Walk-through of a minibinder against a bacterial DUF2914 domain

The target is a DUF2914 domain-containing protein from Bacteria, and the sequence used here may be only one domain of it.

Target sequence: MIILTGEQMFTIIGSMAIEIDEPIKVGAVFSRGEVRPVWFSWKGRQVKIKETAFTWKSREGRAVILHFSVTDGQGLYEVCYNKESLGWRITKSEEQ

The binder is a helical minibinder of 92 residues.

Starting design: NEVEEKIKEIKKKIGILSAEETYKEAEELYELVENSEIYDDDVLEIIKDHIKKIKMAVEEKDPKRKKIRTIAARFILDSIVKLVEQKVAEHQ

Computed backbone of the complex, before any changes:
């Protein structure tokens, strides 16, 4: 195996999502039945959301979970909103 | 079983899949789930809907957006895997 530079090693590691399950604080816009996150705080850092790549839904019992894949231009994250508990969690991080 | 083995294979490689490979893996998992006959139509419809979103990453023409959507498509494939795993556990 060829040992690459630190950038390439981080890129290889960064192309694999890290599984997480942590509550976060999220700034979101609620309008016309839609929910759109615009920033979140995680590990002492505020992440400003530049773009939402996809949204999708799942269920946990009766709870509908809204999933958002979001980027700040440097990494991609999955954040989730539980429509029953009204809480936000981060579930995936893949930083470039 | 075939579904469980496919999930294990996906987990080993999901972090490096292209959008096209993610789409192919999702479609193959769908066929195994459908053929297993232990999942109801609601589960199958949810997976099909997720696959439509993965296909949007395949169809993305802007290189910068394609890179972002490729990673996001992997998150959707993982959500499919988790749904399938959850339903297996409920039947056992």

In its modelled complex, the starting design laid helices 3 and 4 across the target, mostly over strands. The target's Phe54 and Trp56 lay under binder residues from both helices, including His50, Lys53, Phe75 and Ile76. Farther along helix 4, Ile71 and Phe75 reached the target's Leu76. Charged pairs lay around these contacts: binder Arg65 with target Glu51, Asp78 with Lys92, and Lys82 with Glu19. All structures and all effects on binding described here are computed estimates, and none has been tested in the laboratory. Each step below is compared with the working design, meaning the best one so far.

Step 1. The substitution was D49N, on helix 3. It ranked worse than the starting design, which stayed the working design. Neither Asp49 nor Asn49 had a steady contact with the target. In the model, however, Phe75 and Ile76 lost their packing on the target's Trp56, and Ser79 lost its hydrogen bond to it. How a change at position 49 would cause those losses is not clear from the contacts.

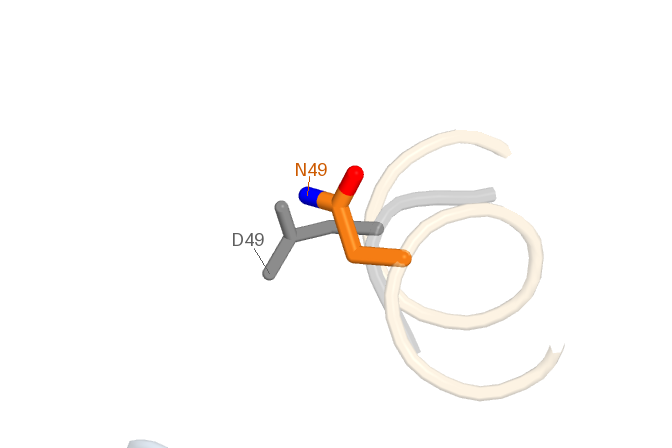
D49N on the binder, with the old side chain in gray and the new one in orange; target residues, blue in these close-ups, are too far away to be drawn. Each close-up shows one of several predicted models, with close polar atoms joined by dashes; the discussion ignores those that don't recur across predictions.

Step 2. Three helix 4 substitutions were made together: F75M + I76V + S79T. The combination was predicted to be advantageous and became the working design. Met75 kept all of Phe75's contacts, with the target's Trp56, Leu76, Tyr77, Glu78 and Lys92. Val76 still packed on Trp56 but no longer on Phe54, and Thr79 kept the hydrogen bond to Trp56. Lys53 lost its packing on Phe54. The smaller, still nonpolar side chains at 75 and 76 may have fitted this surface more easily, but the three effects cannot be separated.

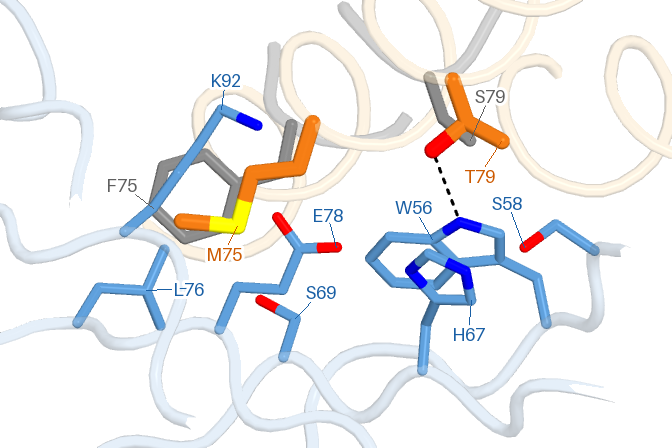
F75M and S79T on the binder, near the target's Trp56, Ser58, His67, Ser69, Leu76, Glu78 and Lys92.

Step 3. D49N was made again, now on the new working design. It ranked worse, and the substitution was not kept. Residue 49 again had no steady target contact before or after, and this time no other contact was seen to change. The contacts therefore offer no explanation for the result.

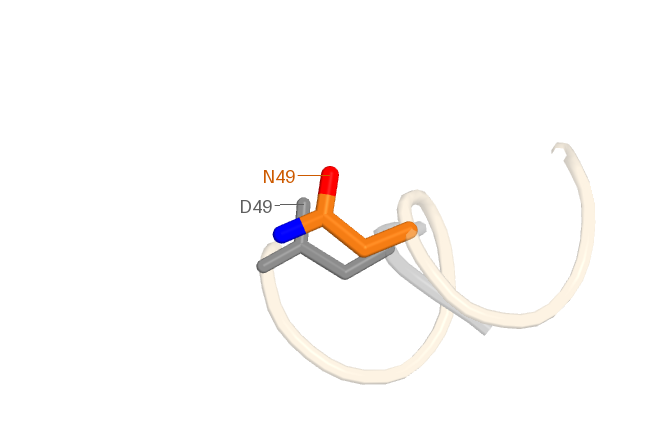
D49N on the binder in the design carrying Met75, Val76 and Thr79, with no target residue close enough to be drawn.

Step 4. Two helix 4 substitutions came together: R65K + M75E. Predicted affinity decreased greatly, and the working design was unchanged. Before the change, Arg65 formed a salt bridge with the target's Glu51, and Met75 packed among Trp56, Leu76, Tyr77, Glu78 and Lys92. The variant gave no reliable modelled arrangement, so its new contacts cannot be read. A likely contributor is the charge placed at 75, where a nonpolar side chain had been packed, though R65K was not tested separately.

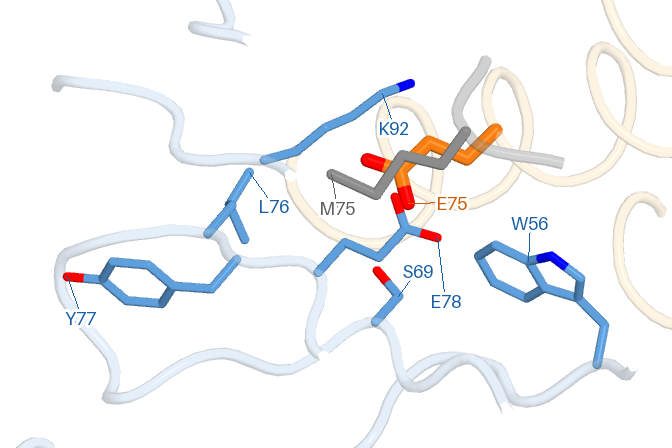
M75E on the binder, near the target's Trp56, Ser69, Leu76, Tyr77, Glu78 and Lys92.

Step 5. The substitutions were G15M, in a binder loop, and I71N + D78K, on helix 4. Together they were predicted to be severely damaging, and none was carried forward. Gly15 had made only slight contact with the target's Ser15 and Met16. Ile71 had packed on Leu76 and Glu94, while Asp78 had paired with Lys92. No trustworthy pose was obtained for the variant. Lys78 would put a positive charge where Asp78 had faced the target's positive Lys92, which may explain part of the loss, but the three changes cannot be told apart.

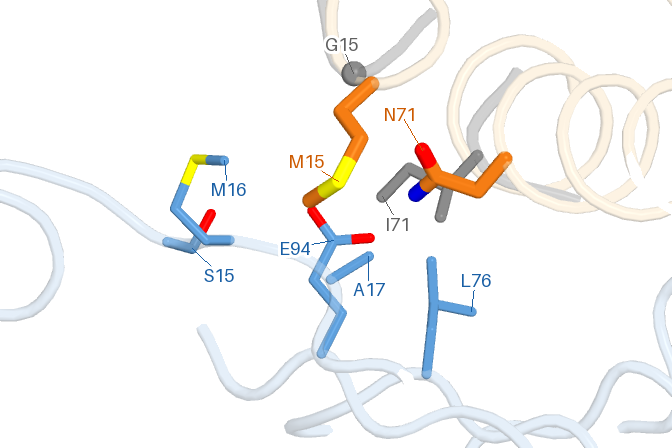
I71N and G15M on the binder, near the target's Ser15, Met16, Ala17, Leu76 and Glu94.

Step 6. Two helix 3 substitutions were paired: K53I + M56Q. The pair ranked better and became the working design. Lys53 had made a side-chain hydrogen bond to the backbone of the target's Thr55; Ile53 gave that up and packed on Phe54 and Trp56 instead. Gln56 kept Met56's packing on Phe54. A nonpolar side chain at 53 probably suits the two aromatic residues, although the gain belongs to the pair as tested.

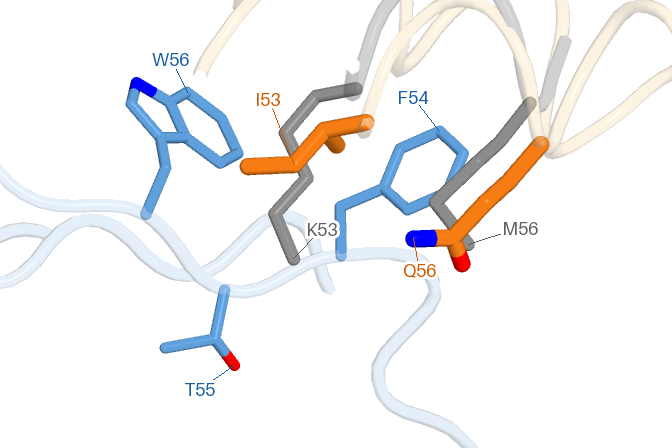
K53I and M56Q on the binder, near the target's Phe54, Thr55 and Trp56.

Step 7. V76F was made alone on helix 4. It was predicted to be highly damaging, so Val76 stayed. Phe76 packed on both Phe54 and Trp56 of the target, where Val76 had touched only Trp56, but the whole pose shifted. His50 lost its contacts with Trp56 and the Lys57 backbone, and Ala57 lost Phe54. New contacts from Arg65, Arg69 and Thr79 did not make up for this in the prediction. Phenylalanine is probably too large for this position.

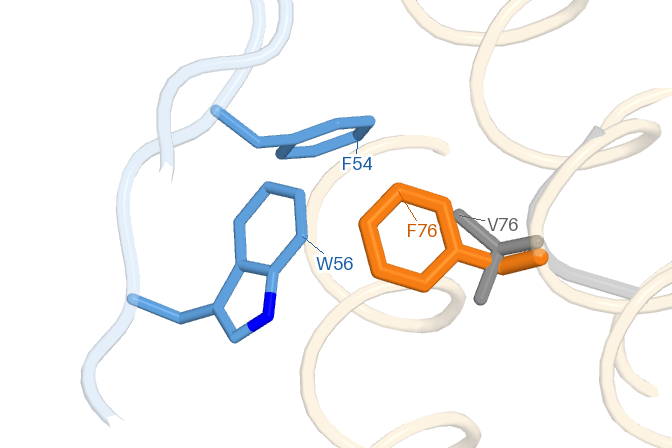
V76F on the binder, with the old binder laid onto the new pose, near the target's Phe54 and Trp56.

Step 8. The substitutions were K11R, on helix 1, and A72I, on helix 4. The pair ranked far worse, and the working design did not change. Lys11 had no steady target contact, whereas Ala72 packed on the target's Phe54. The variant's pose was too uncertain to interpret. The added bulk of isoleucine at 72 is the more plausible cause, since that residue sat in the interface, but the two were not separated.

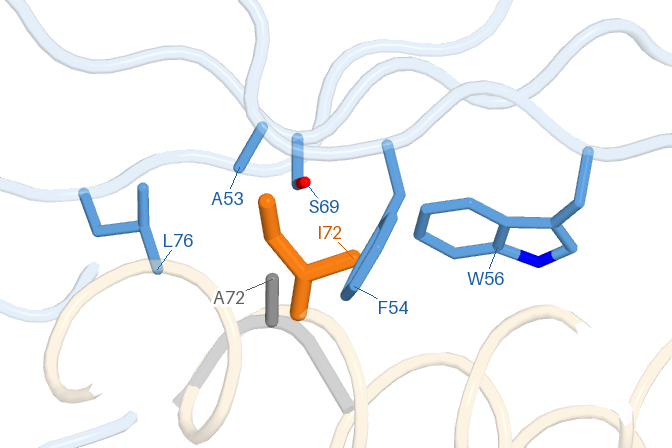
A72I on the binder, with the variant laid onto the earlier design's pose, near the target's Ala53, Phe54, Trp56, Ser69 and Leu76.

Step 9. R69K, on helix 4, was the only substitution. It was predicted to be tolerated, with affinity about the same, and Arg69 was retained. Both side chains packed on the target's Phe54. Lysine keeps the positive charge and a long side chain, which probably accounts for the small effect.

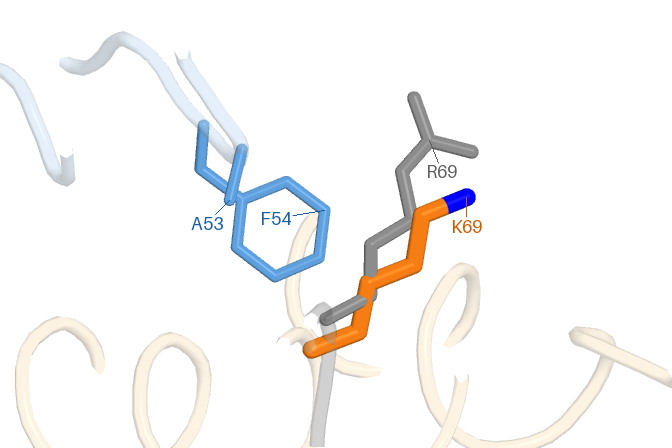
R69K on the binder, near the target's Ala53 and Phe54.

Step 10. K82R was made near the end of the helix 4 contact region. Predicted affinity was essentially unchanged, and the working design kept Lys82. Lys82 had formed a salt bridge with the target's Glu19 while lying close to the like-charged Lys92. Arg82 remained near Lys92, but its salt bridge with Glu19 was absent from the model. That pairing may therefore contribute little here.

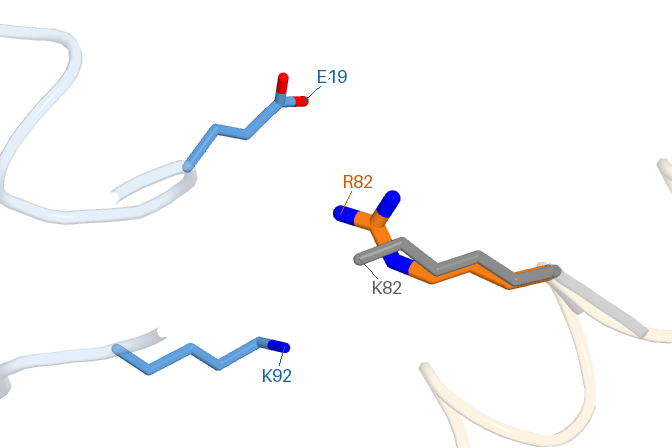
K82R on the binder, near the target's Glu19 and Lys92.

Step 11. Three substitutions were combined: H50Q + I53R on helix 3 and I71M on helix 4. The variant ranked far worse and was set aside. Gln50 kept His50's contacts with Trp56 and the Lys57 backbone, and Met71 kept those with Leu76 and Glu94. Arg53 stayed on Phe54 and gained a hydrogen bond to the Thr55 backbone, but lost Trp56. Charge at 53, in place of a nonpolar side chain, is a reasonable suspect, but the combination does not prove it.

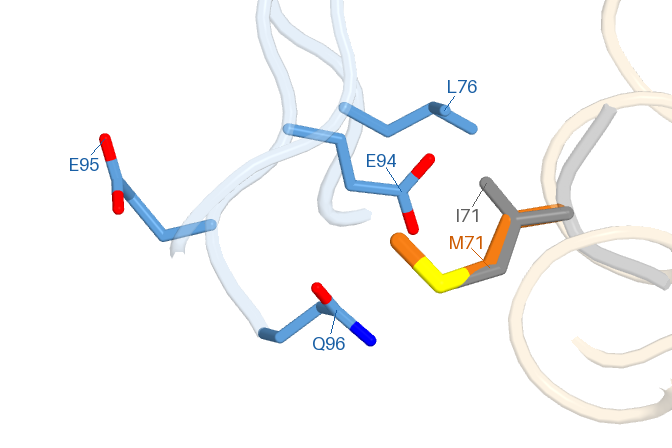
I71M on the binder, near the target's Leu76, Glu94, Glu95 and Gln96.

Step 12. The substitutions were I7V, on helix 1, and M75W + V76I, on helix 4. Together they were predicted to be damaging, and the working design stood. Residue 7 had no steady target contact in either form. Trp75 gained contacts with the target's Ala17, Ser93 and Glu94 but lost Trp56, while Ile76 still packed on Trp56. Elsewhere, His50 lost its hydrogen bond and Ala57 its packing on Phe54. The extra bulk at 75 and 76 may have disturbed the fit; the individual shares are unknown.

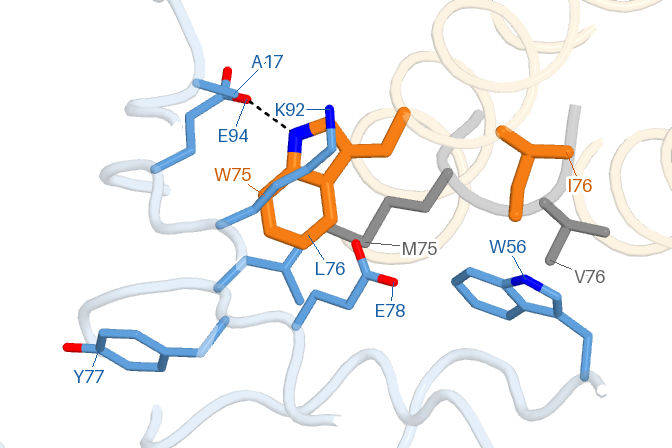
M75W and V76I on the binder, near the target's Ala17, Trp56, Leu76, Tyr77, Glu78, Lys92 and Glu94.

Step 13. Two helix 4 substitutions were tested together: R65A + I71V. Predicted affinity decreased greatly, and neither was kept. Ala65 had no steady target contact, so the salt bridge between Arg65 and the target's Glu51 was gone. Val71 still packed on Leu76 and Glu94. The lost charge pair is the clearest visible difference, though this pair of changes cannot assign the cause.

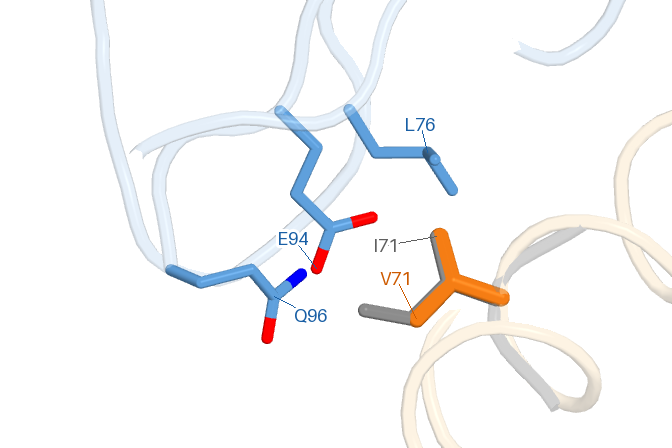
I71V on the binder, near the target's Leu76, Glu94 and Gln96.

Step 14. The helix 3 substitutions were I53F + A57T. They ranked far worse as a pair, leaving the working design as it was. Ile53 had packed on the target's Phe54 and Trp56, and Ala57 on Phe54. No dependable pose emerged for the variant, so its contacts are unknown. Both new side chains are larger than the old ones, and crowding is a possible reason.

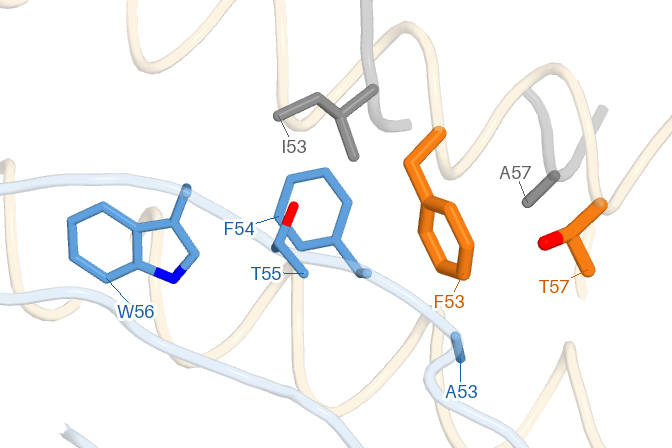
I53F and A57T on the binder, near the target's Ala53, Phe54, Thr55 and Trp56.

Step 15. Two charged helix 4 residues were changed: D78N + K82D. The pair was predicted to be damaging and was not adopted. Asn78 still packed on the target's Lys92 but lost the salt bridge that Asp78 had made with it. Asp82 had no steady target contact, so the salt bridge with Glu19 was also gone. Losing the negative charge opposite Lys92 may have been costly, but the effect of K82D is mixed in.

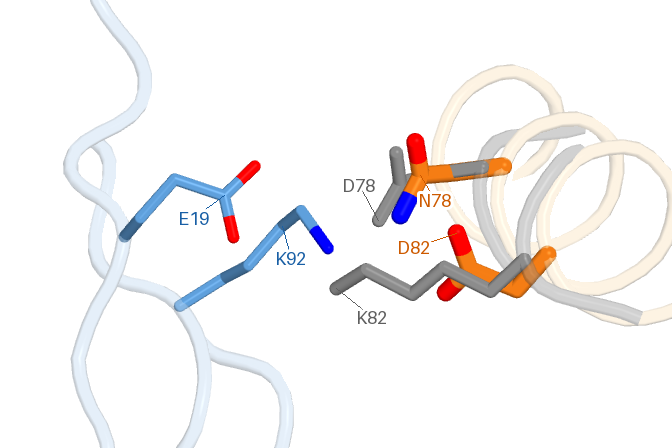
D78N and K82D on the binder, near the target's Glu19 and Lys92.

Step 16. The substitutions were K12R on helix 1, Q56K on helix 3 and A73L on helix 4. Together they ranked far worse, and the working design was unchanged. Residue 12 had no steady target contact before or after. Lys56 lost Gln56's packing on the target's Phe54, while Leu73 gained packing on that same residue, which Ala73 had only grazed. The lost contact at 56 or the added bulk at 73 could be responsible; the model does not decide between them.

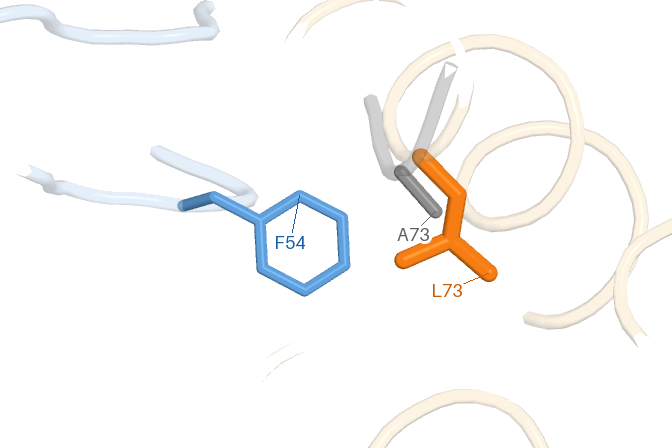
A73L on the binder, near the target's Phe54.

Step 17. H50N, on helix 3, was made alone. It ranked better and was carried forward. Asn50 kept both of His50's contacts: packing on the target's Trp56 and a side-chain hydrogen bond to the Lys57 backbone. Elsewhere, Asp42 formed a salt bridge with the target's Arg59, Ile46 packed on Arg59, and Thr79 packed on His67, while Ile53 lost Trp56 but kept Phe54. The smaller polar side chain may have let the helices settle closer to these residues.

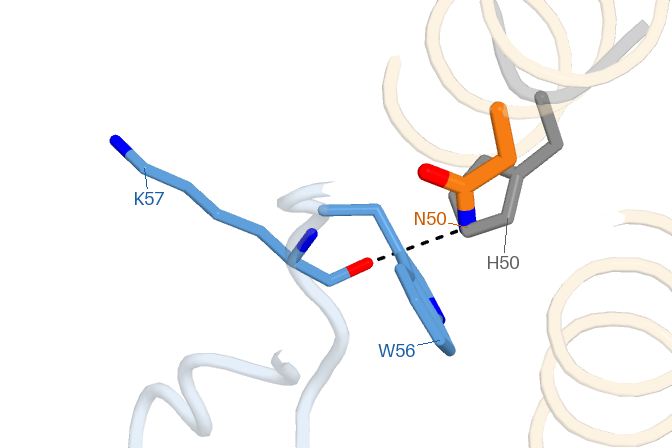
H50N on the binder, near the target's Trp56 and Lys57.

Step 18. I71V was made alone on helix 4. It was predicted to be tolerated, with no real change in rank, and Ile71 was kept. Both side chains packed on the target's Leu76 and Glu94, probably because both are nonpolar and similar in shape. This also bears on Step 13: it makes R65A the likelier source of that large loss, although the working design had since gained Asn50.

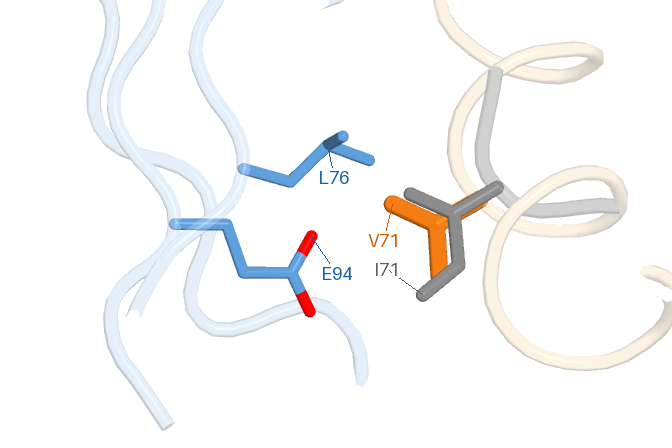
I71V on the binder, near the target's Leu76 and Glu94.

The overall best is therefore the design from Step 17, which differs from the start by H50N + K53I + M56Q + F75M + I76V + S79T. It was predicted to rank far better than the starting design, with a confidently modelled interface.

Final design: NEVEEKIKEIKKKIGILSAEETYKEAEELYELVENSEIYDDDVLEIIKDNIKIIKQAVEEKDPKRKKIRTIAARMVLDTIVKLVEQKVAEHQ

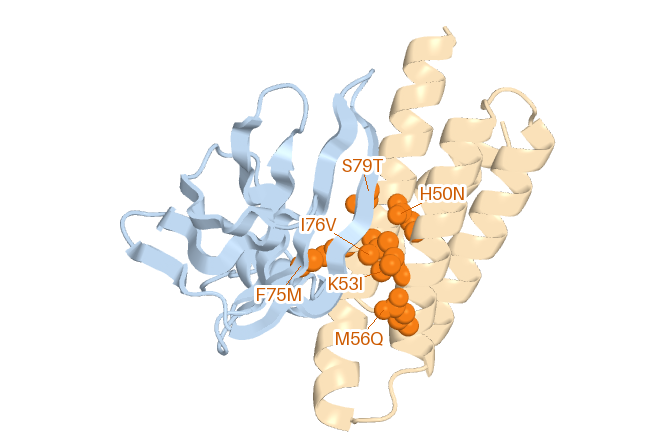
The whole final complex, with the target in pale blue, the binder in pale orange, and the side chains that differ from the start shown as orange spheres.

What this target wants from a binder, as far as the predictions show, is two helices that cover Phe54 and Trp56 closely without crowding them. On helix 3, they favor asparagine at 50, and isoleucine at 53 together with glutamine at 56. Arginine or phenylalanine at 53, and lysine at 56, appeared only in combinations that failed. Alanine at 57 and 72 seems to suit the space over Phe54, since larger residues there also came in failing combinations.

On helix 4, valine is favored at 76, and the clear failure of phenylalanine alone is the best evidence for a size limit. Methionine at 75 was part of a successful set, whereas glutamate and tryptophan were in losing ones. Position 71 accepts isoleucine or valine against Leu76. Threonine at 79 keeps the hydrogen bond to Trp56, though its own benefit was never isolated.

Among charged positions, aspartate at 78 matches the target's Lys92, and both variants that removed it ranked lower alongside other changes. Arginine at 65 looks worth keeping, although its salt bridge with Glu51 is not among the final design's steady contacts. Lysine and arginine are interchangeable at 69 and at 82. Aspartate at 49 should also stay: replacing it ranked worse twice, for reasons the contacts do not show. The predictions therefore advise against bulk at 76, and more tentatively against bulk at 57 and 72, charge at 53 or 75, and loss of the negative charge at 78.